User: How does a binder grip a site where greasy and aromatic helix side chains lie beside exposed strand backbone and acidic groups? The target is a nucleotidyltransferase domain-containing protein from Arcicella, and the binder is a 74-residue minibinder.

Target: MVDKAFIIKDFTETMKNHYGDRLSKIILYGSYARGDFNEESDIDFLVLLNDEEVRTSKEILNTYKLLYHLTLENNIEISLSAASQKKYELATKAFYRFIKNEGITVYE

Starting binder: HLSRAEKVEKLFSKKVIKAIKKVAKKDKQKGLKLLQKLLYRRQKIATKKYGFSPKEAQDIIIKVLKNSLPVFDQ

Here is the predicted structure of the unmutated complex.
């Protein structure tokens, strides 16, 4: 069974080290935020950056080696999404509305 | 015995990548999630089954990700 508190701490420290001052917030969402996860669930994080423009695909590329290490160390698959903090605040798309409703801020 | 090229093709067949891209066109976030899961699982196979070093496996994964990025950013 995955230790939720440990993976959240481990992920947060990894992102703080990688992004430095670019990192604004980290939000846990999905089944781990709702509490209905199981052994097959990945853990979903939204990383909010101070950058004006953010592309999730680029951030996945730039963090892949770190995320893979975390998946091995914690025996859980990690789903990373990324967005500009400012654009997230203004966003109305369903994906972001669900996160605003159910998400748990784990770093700010 | 499979050649290096055959191992790469089995890890990242055009069929599997195309299927994920099709999902991403309908739901970008779902497609990106599936891509991430594929990459983690294929890196494990590359090292454990096909004998690639961790560095070799990561280089292959990064190349696949770079080739896939334009579809996921649309």
């Amino acid at each position: 069974m995955v230790d939720k508190a440990f993976i959240i701490k481990d992920f947060t420290e990894t992102m703080k080290n990688h992004y430095g001052d670019r990192l604004s917030k980290i939000i846990l969402y999905g089944s781990y935020a709702r509490g209905d996860f199981n052994e097959e669930s990945d853990i979903d994080f939204l990383v909010l950056l101070n950058d004006e423009e953010v592309r999730t695909s680029k951030e996945i590329l730039n963090t892949y080696k770190l995320l893979y290490h975390l998946t091995l160390e914690n025996n859980i698959e990690i789903s990373l999404s990324a967005a500009s903090q400012k654009k997230y605040e203004l966003a109305t798309k369903a994906f972001y509305r669900f996160i605003k409703n159910e998400g748990i801020t784990v770093y700010e | 015995h499979l050649s290096r090229a055959e191992k790469v093709e089995k890890l990242f067949s055009k069929k599997v990548i195309k299927a994920i891209k099709k999902v991403a066109k309908k739901d970008k976030q779902k497609g990106l999630k599936l891509l991430q899961k594929l990459l983690y699982r294929r890196q494990k196979i590359a090292t454990k089954k096909y004998g690639f070093s961790p560095k070799e496996a990561q280089d292959i994964i990064i190349k696949v990700l770079k080739n896939s990025l334009p579809v996921f950013d649309q």

Reply: It needs both nonpolar surfaces and polar partners. The binder's second helix meets the target's Ile60, Tyr64, Tyr68, strand backbone and acids, while its third helix covers the target's Leu61. All structures and binding changes here are computed predictions, not measurements.

User: Each step mutates the parent sequence, the best binder so far. Could glutamine 36 to isoleucine with arginine 41 to lysine give a tighter hold?

Reply: No, the predicted hold stays similar. Ile36 still touches the target's Ile60 but cannot hydrogen-bond to its Leu80 backbone, and Lys41 loses the salt bridge to its Glu77. Mutations that only tie are not kept.

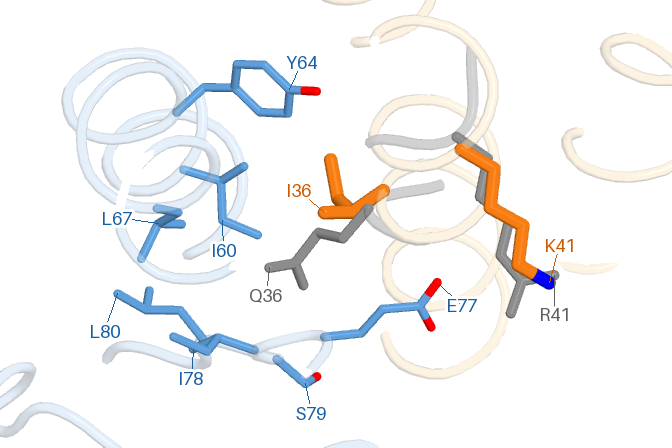
Glutamine 36 to isoleucine and arginine 41 to lysine near target Ile60, Glu77 and Leu80, with old side chains gray, new ones orange and target residues blue. Only one of the repeated predictions is pictured each time, with dashes for its possible hydrogen bonds; some don't hold up in repeat predictions, and the text doesn't count them.

User: Should leucine 32 to glutamate bind worse than the parent sequence?

Reply: Yes, it is predicted to bind worse, and is dropped. Leucine rests against the target's Thr56, Ser57 and Ile60, while glutamate keeps only Thr56. A charge probably suits this partly greasy patch poorly.

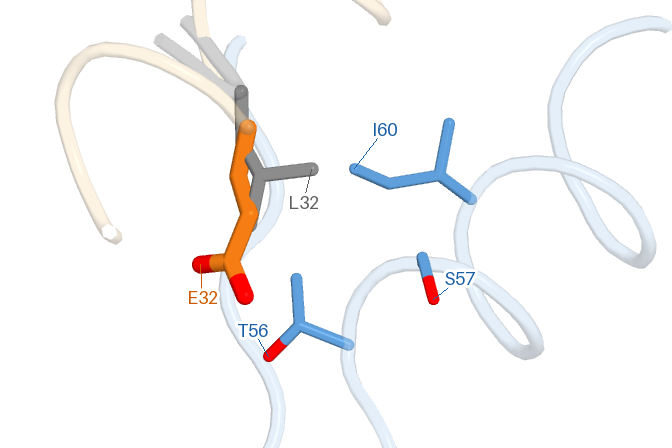
Leucine 32 to glutamate beside target Thr56, Ser57 and Ile60.

User: Is arginine 41 to glutamine with leucine 69 to phenylalanine tolerated without loss of affinity?

Reply: Yes, modelled affinity is about unchanged. The salt bridge from position 41 to target Glu77 goes, as does the contact from position 69 to target Ser57, so neither seems essential here.

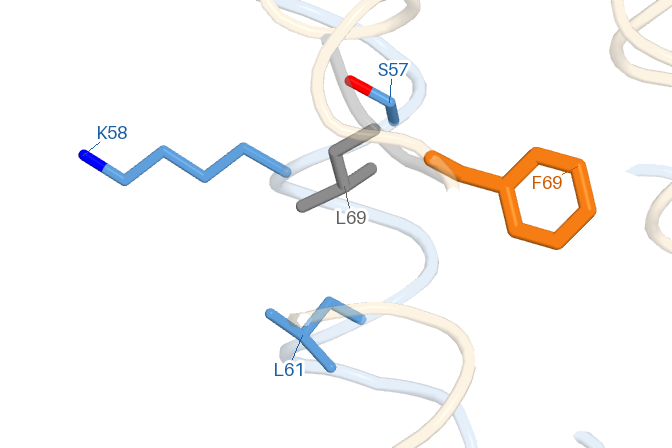
Leucine 69 to phenylalanine near target Ser57, Lys58 and Leu61.

User: Consider leucine 69 to tyrosine. Does it raise, lower or preserve binding?

Reply: It preserves predicted binding. The larger ring reaches the target's Lys58 as well as Ser57, to no evident benefit.

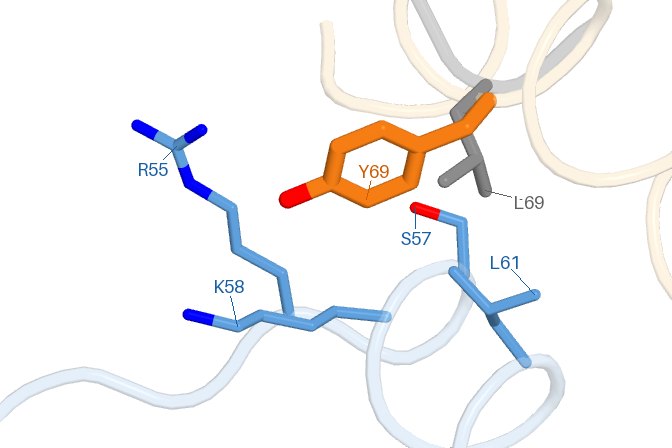
Leucine 69 to tyrosine near target Ser57 and Lys58.

User: Does lysine 33 to tyrosine bring stronger binding?

Reply: No, computed binding weakens, so lysine stays. Tyrosine touches the target's Tyr29 and Phe95 but replaces the salt bridge to its Asp44 with a hydrogen bond. That acid may need a positive partner.

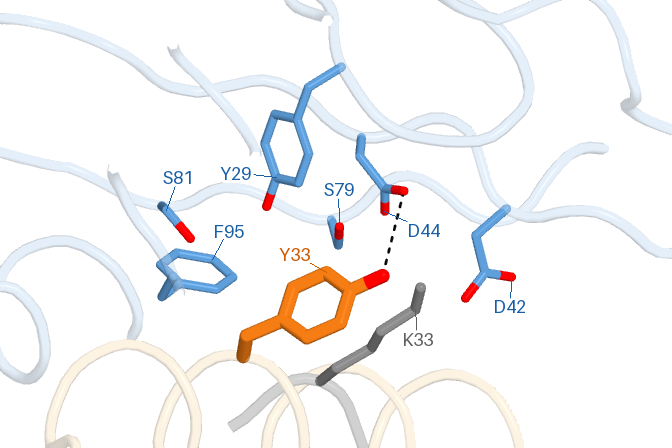
Lysine 33 to tyrosine among target Tyr29, Asp44 and Phe95.

User: Claim: the glutamine 58 to tryptophan variant and the parent sequence bind about equally. True or false?

Reply: True, as modelled. The side chain shifts from the target's Lys65 to its Tyr64, apparently an even trade.

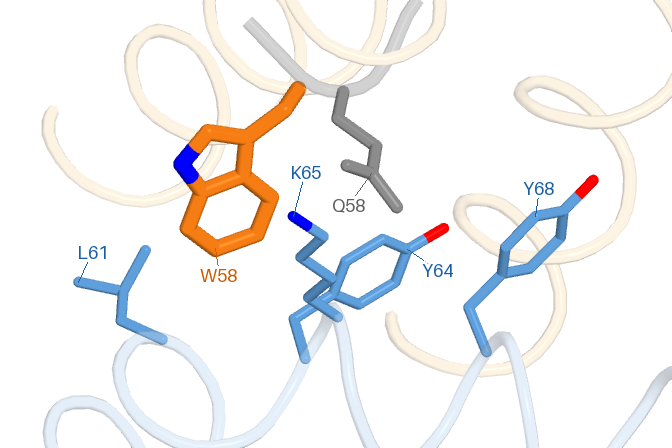
Glutamine 58 to tryptophan near target Tyr64 and Lys65.

User: Could isoleucine 62 to valine with aspartate 73 to glutamine tighten the hold?

Reply: No, the expected hold stays similar. The shorter valine leaves the target's Tyr64 and only grazes its Leu61. Gln73 gives up a salt bridge to target Arg55 and a hydrogen bond to target Ser57. The contacts do not explain why this costs so little.

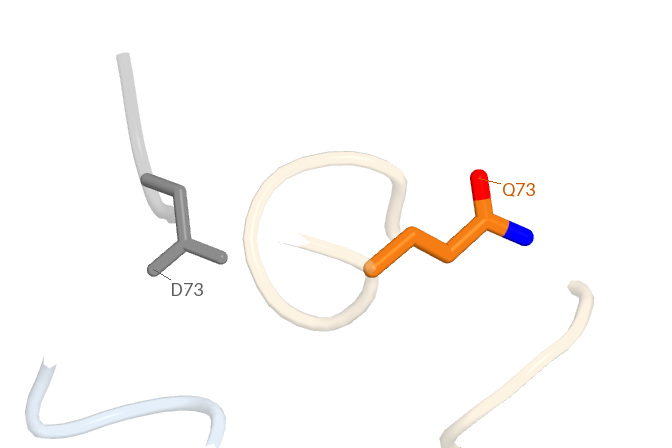
Aspartate 73 to glutamine, with the old binder overlaid on the new pose and no target residue near enough to draw.

User: Should tyrosine 40 to phenylalanine bind worse than the parent sequence?

Reply: No, it is predicted to bind about the same. Removing the hydroxyl ends a hydrogen bond to the target's Ile78 backbone, but the ring stays among its Tyr64, Leu67, Tyr68 and Thr71. The ring probably matters more.

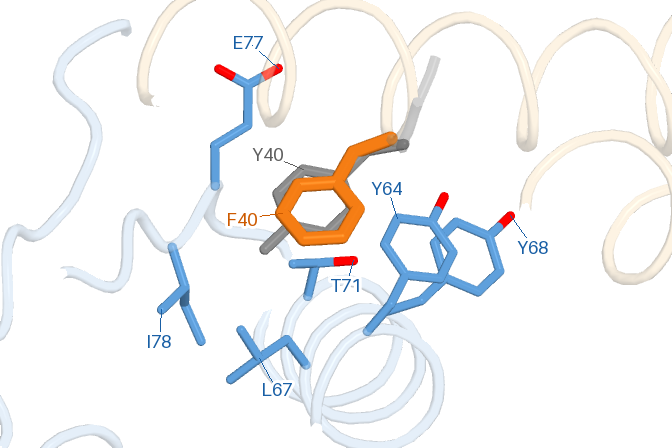
Tyrosine 40 to phenylalanine among target Tyr64, Leu67, Tyr68 and Ile78.

User: Is leucine 32 to valine tolerated without loss of affinity?

Reply: Yes, predicted affinity holds, though valine only brushes the target's Thr56, Ile60 and Leu80. Set beside glutamate, this suggests that staying nonpolar matters more here than size.

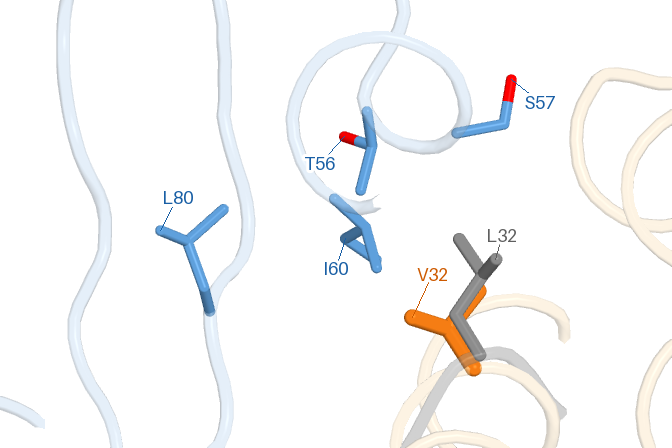
Leucine 32 to valine near target Thr56, Ile60 and Leu80.

User: Consider leucine 65 to alanine. Does it raise, lower or preserve binding?

Reply: It raises predicted binding, and this variant becomes the parent sequence. Leucine lies against the target's Leu61, which alanine hardly reaches, and the binder's Ile62 shifts from that residue to target Lys65. Less bulk may let the helix settle differently, but the contacts give no clear reason.

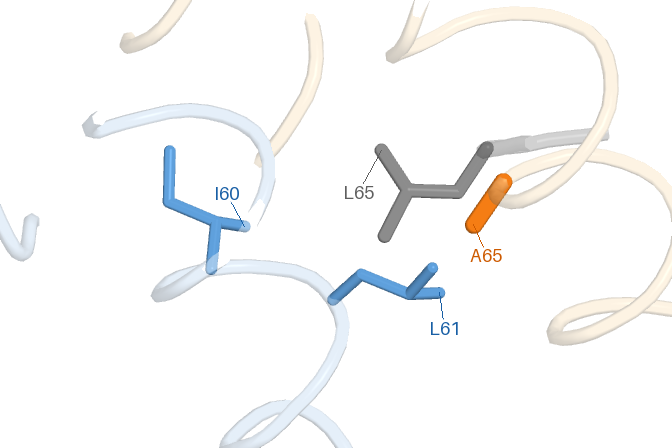
Leucine 65 to alanine near target Ile60 and Leu61.

User: Does lysine 44 to histidine bring stronger binding than this new parent sequence?

Reply: No, modelled binding weakens, so lysine stays. It spans the target's Tyr68 and Leu72, whereas histidine keeps only Tyr68, despite adding a hydrogen bond there. The binder's Arg41 also loses target Glu77. Lysine's long, flexible chain may fit better.

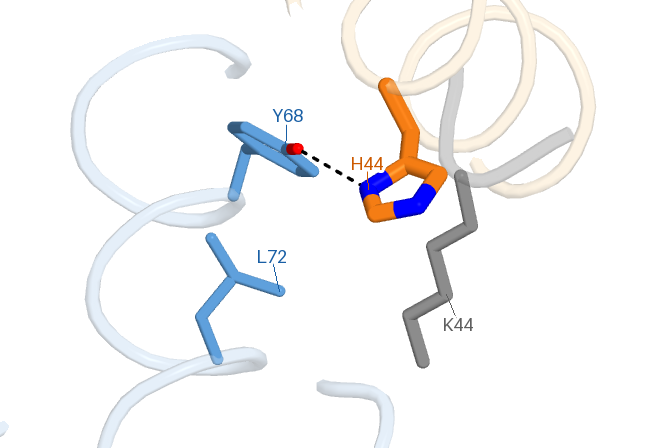
Lysine 44 to histidine beside target Tyr68 and Leu72.

User: Claim: glutamine 58 to methionine leaves binding about equal. True or false?

Reply: True, by prediction. Methionine adds the target's Tyr64 and Tyr68 to the existing Lys65 contact. As with tryptophan, more nonpolar surface here brings no clear gain.

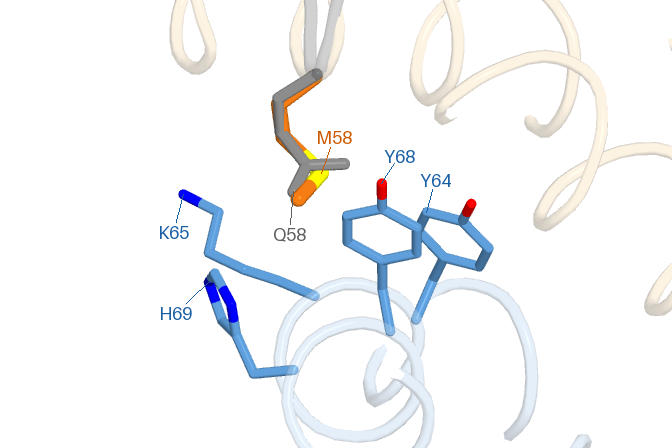
Glutamine 58 to methionine near target Tyr64, Lys65 and Tyr68.

User: Could leucine 69 to glutamine with aspartate 73 to asparagine give a tighter hold?

Reply: No, the predicted hold is far looser, and the pair is dropped. In this parent sequence Leu69 touches the target's Ser57, Ile60 and Leu61, while glutamine finds no lasting partner. Asn73 keeps aspartate's contacts with target Arg55 and Ser57 but lacks its charge. This step alone cannot divide the blame.

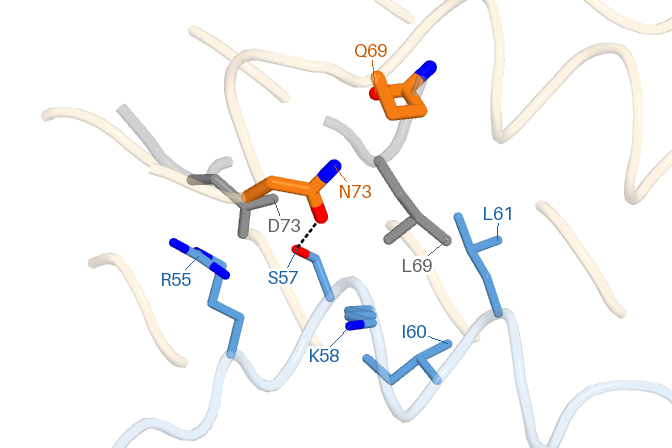
Leucine 69 to glutamine and aspartate 73 to asparagine near target Arg55, Ser57, Ile60 and Leu61.

User: Should leucine 69 to glutamine alone bind worse than the parent sequence?

Reply: Yes, it is expected to bind worse, and is not kept. Glutamine merely skims the target's Ser57, Lys58 and Leu61, probably a poor substitute for leucine's nonpolar cover. The loss is smaller than the pair's, suggesting that Asn73 adds harm in that combination.

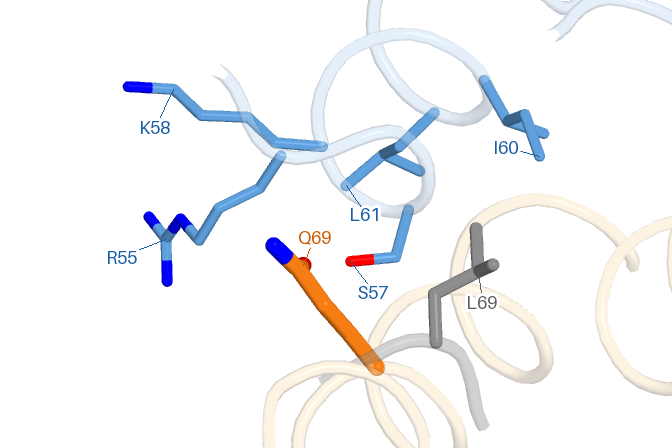
Leucine 69 to glutamine near target Ser57, Lys58 and Leu61.

User: Is leucine 35 to tryptophan with leucine 69 to glutamine tolerated without loss of affinity?

Reply: Yes, computed affinity is about unchanged. Leu35 has no stable contact, but tryptophan reaches the target's Ser57 and Ile60, while Gln69 touches only Ser57. Since Gln69 alone does harm, tryptophan appears to compensate, perhaps by covering the patch that Leu69 vacates. The parent sequence stands.

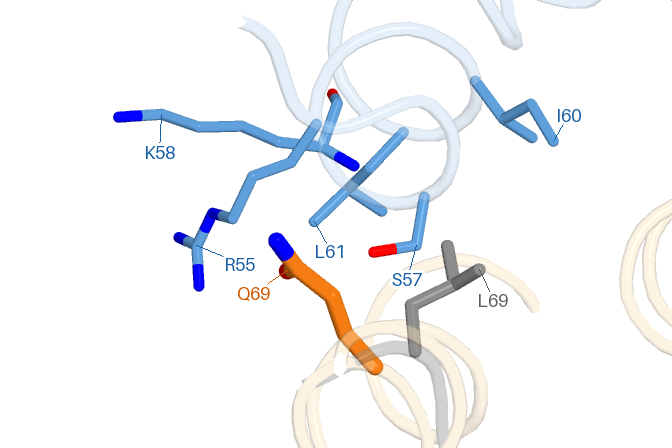
Leucine 69 to glutamine near target Ser57, Ile60 and Leu61.

User: Consider glutamine 36 to tyrosine with aspartate 73 to tyrosine. Do they raise, lower or preserve binding?

Reply: They lower predicted binding greatly and are dropped. Tyr36 keeps the hydrogen bond to the target's Leu80 backbone and reaches its Leu67, which the binder's Tyr40 loses. Tyr73 gives up the hydrogen bond to target Ser57. Crowding is plausible, but neither mutation is isolated.

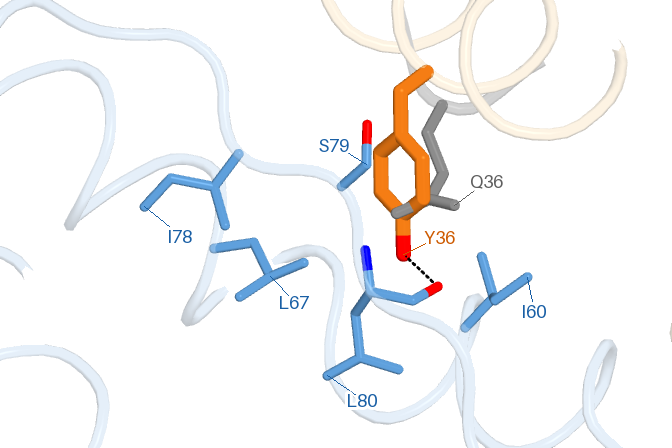
Glutamine 36 to tyrosine among target Ile60, Leu67 and Leu80.

User: Does glutamine 43 to histidine bring stronger binding?

Reply: No, modelled binding weakens, so glutamine stays. Histidine still hydrogen-bonds to the target's Tyr64, but the binder's Leu39 backbone no longer does, and its Tyr40 loses target Thr71 and Glu77. The rigid ring may unsettle its neighbours.

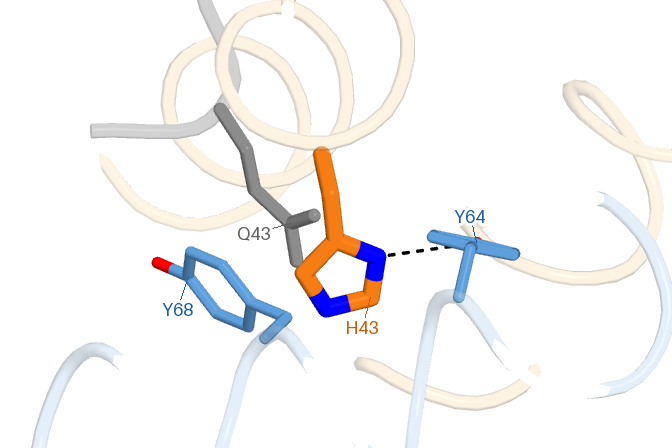
Glutamine 43 to histidine beside target Tyr64 and Tyr68.

User: Claim: leucine 11 to glutamate with aspartate 73 to asparagine binds about as well as the parent sequence. True or false?

Reply: False; the variant is predicted to bind better, and both mutations are kept. Position 11, in the first helix, has no lasting target contact before or after. Asn73 loses the hydrogen bond to target Ser57 and only grazes target Arg55. Elsewhere, the binder's Gln36, Gln43 and Ile62 gain packing against the target's Leu80, Tyr64 and Leu61, respectively. The interface may settle more snugly, but neither mutation can take the credit alone.

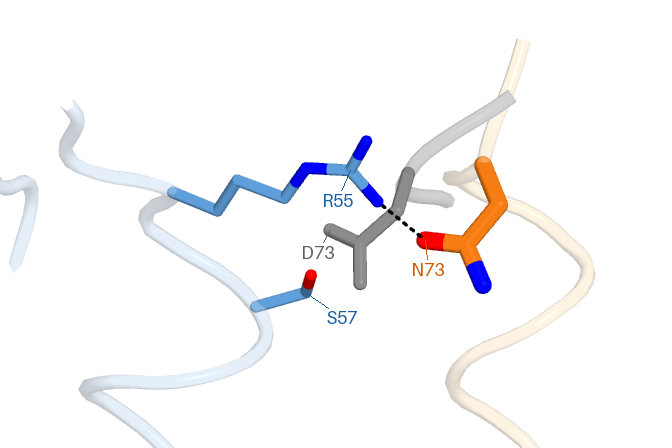
Aspartate 73 to asparagine near target Arg55 and Ser57.

User: Which design is best overall?

Reply: The one carrying leucine 65 to alanine, leucine 11 to glutamate and aspartate 73 to asparagine. It is predicted to bind far better than the start, with a confidently modelled interface.

Final binder: HLSRAEKVEKEFSKKVIKAIKKVAKKDKQKGLKLLQKLLYRRQKIATKKYGFSPKEAQDIIIKVAKNSLPVFNQ

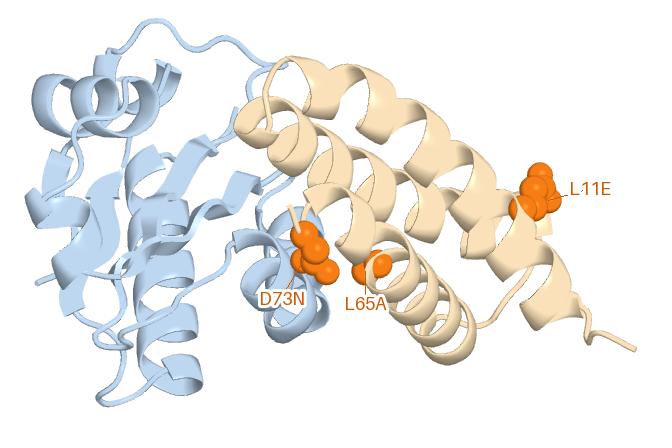
The final complex, with the target pale blue, the binder pale orange and side chains that differ from the start as orange spheres.

User: What does this target want from a binder?

Reply: The predictions favor an interface carried by the binder's second helix: a nonpolar residue at 32 by target Ile60, a positive one at 33 for target Asp42 and Asp44, and an aromatic ring at 40 by target Tyr64 and Tyr68. The binder's Gln43 and Lys44 lie against those tyrosines, and its Gln36 bonds to strand backbone, though that bond appears dispensable. On the third helix, they favor small alanine at 65 and nonpolar cover from 69, for which tryptophan at 35 may substitute. Positions 41 and 58 look permissive, and Glu11 and Asn73 are supported only as a pair.

They disfavor glutamate at 32, tyrosine at 33, histidine at 43 or 44, uncompensated glutamine at 69, and tyrosines at 36 and 73 together. Extra contacts alone do not reliably improve predicted binding.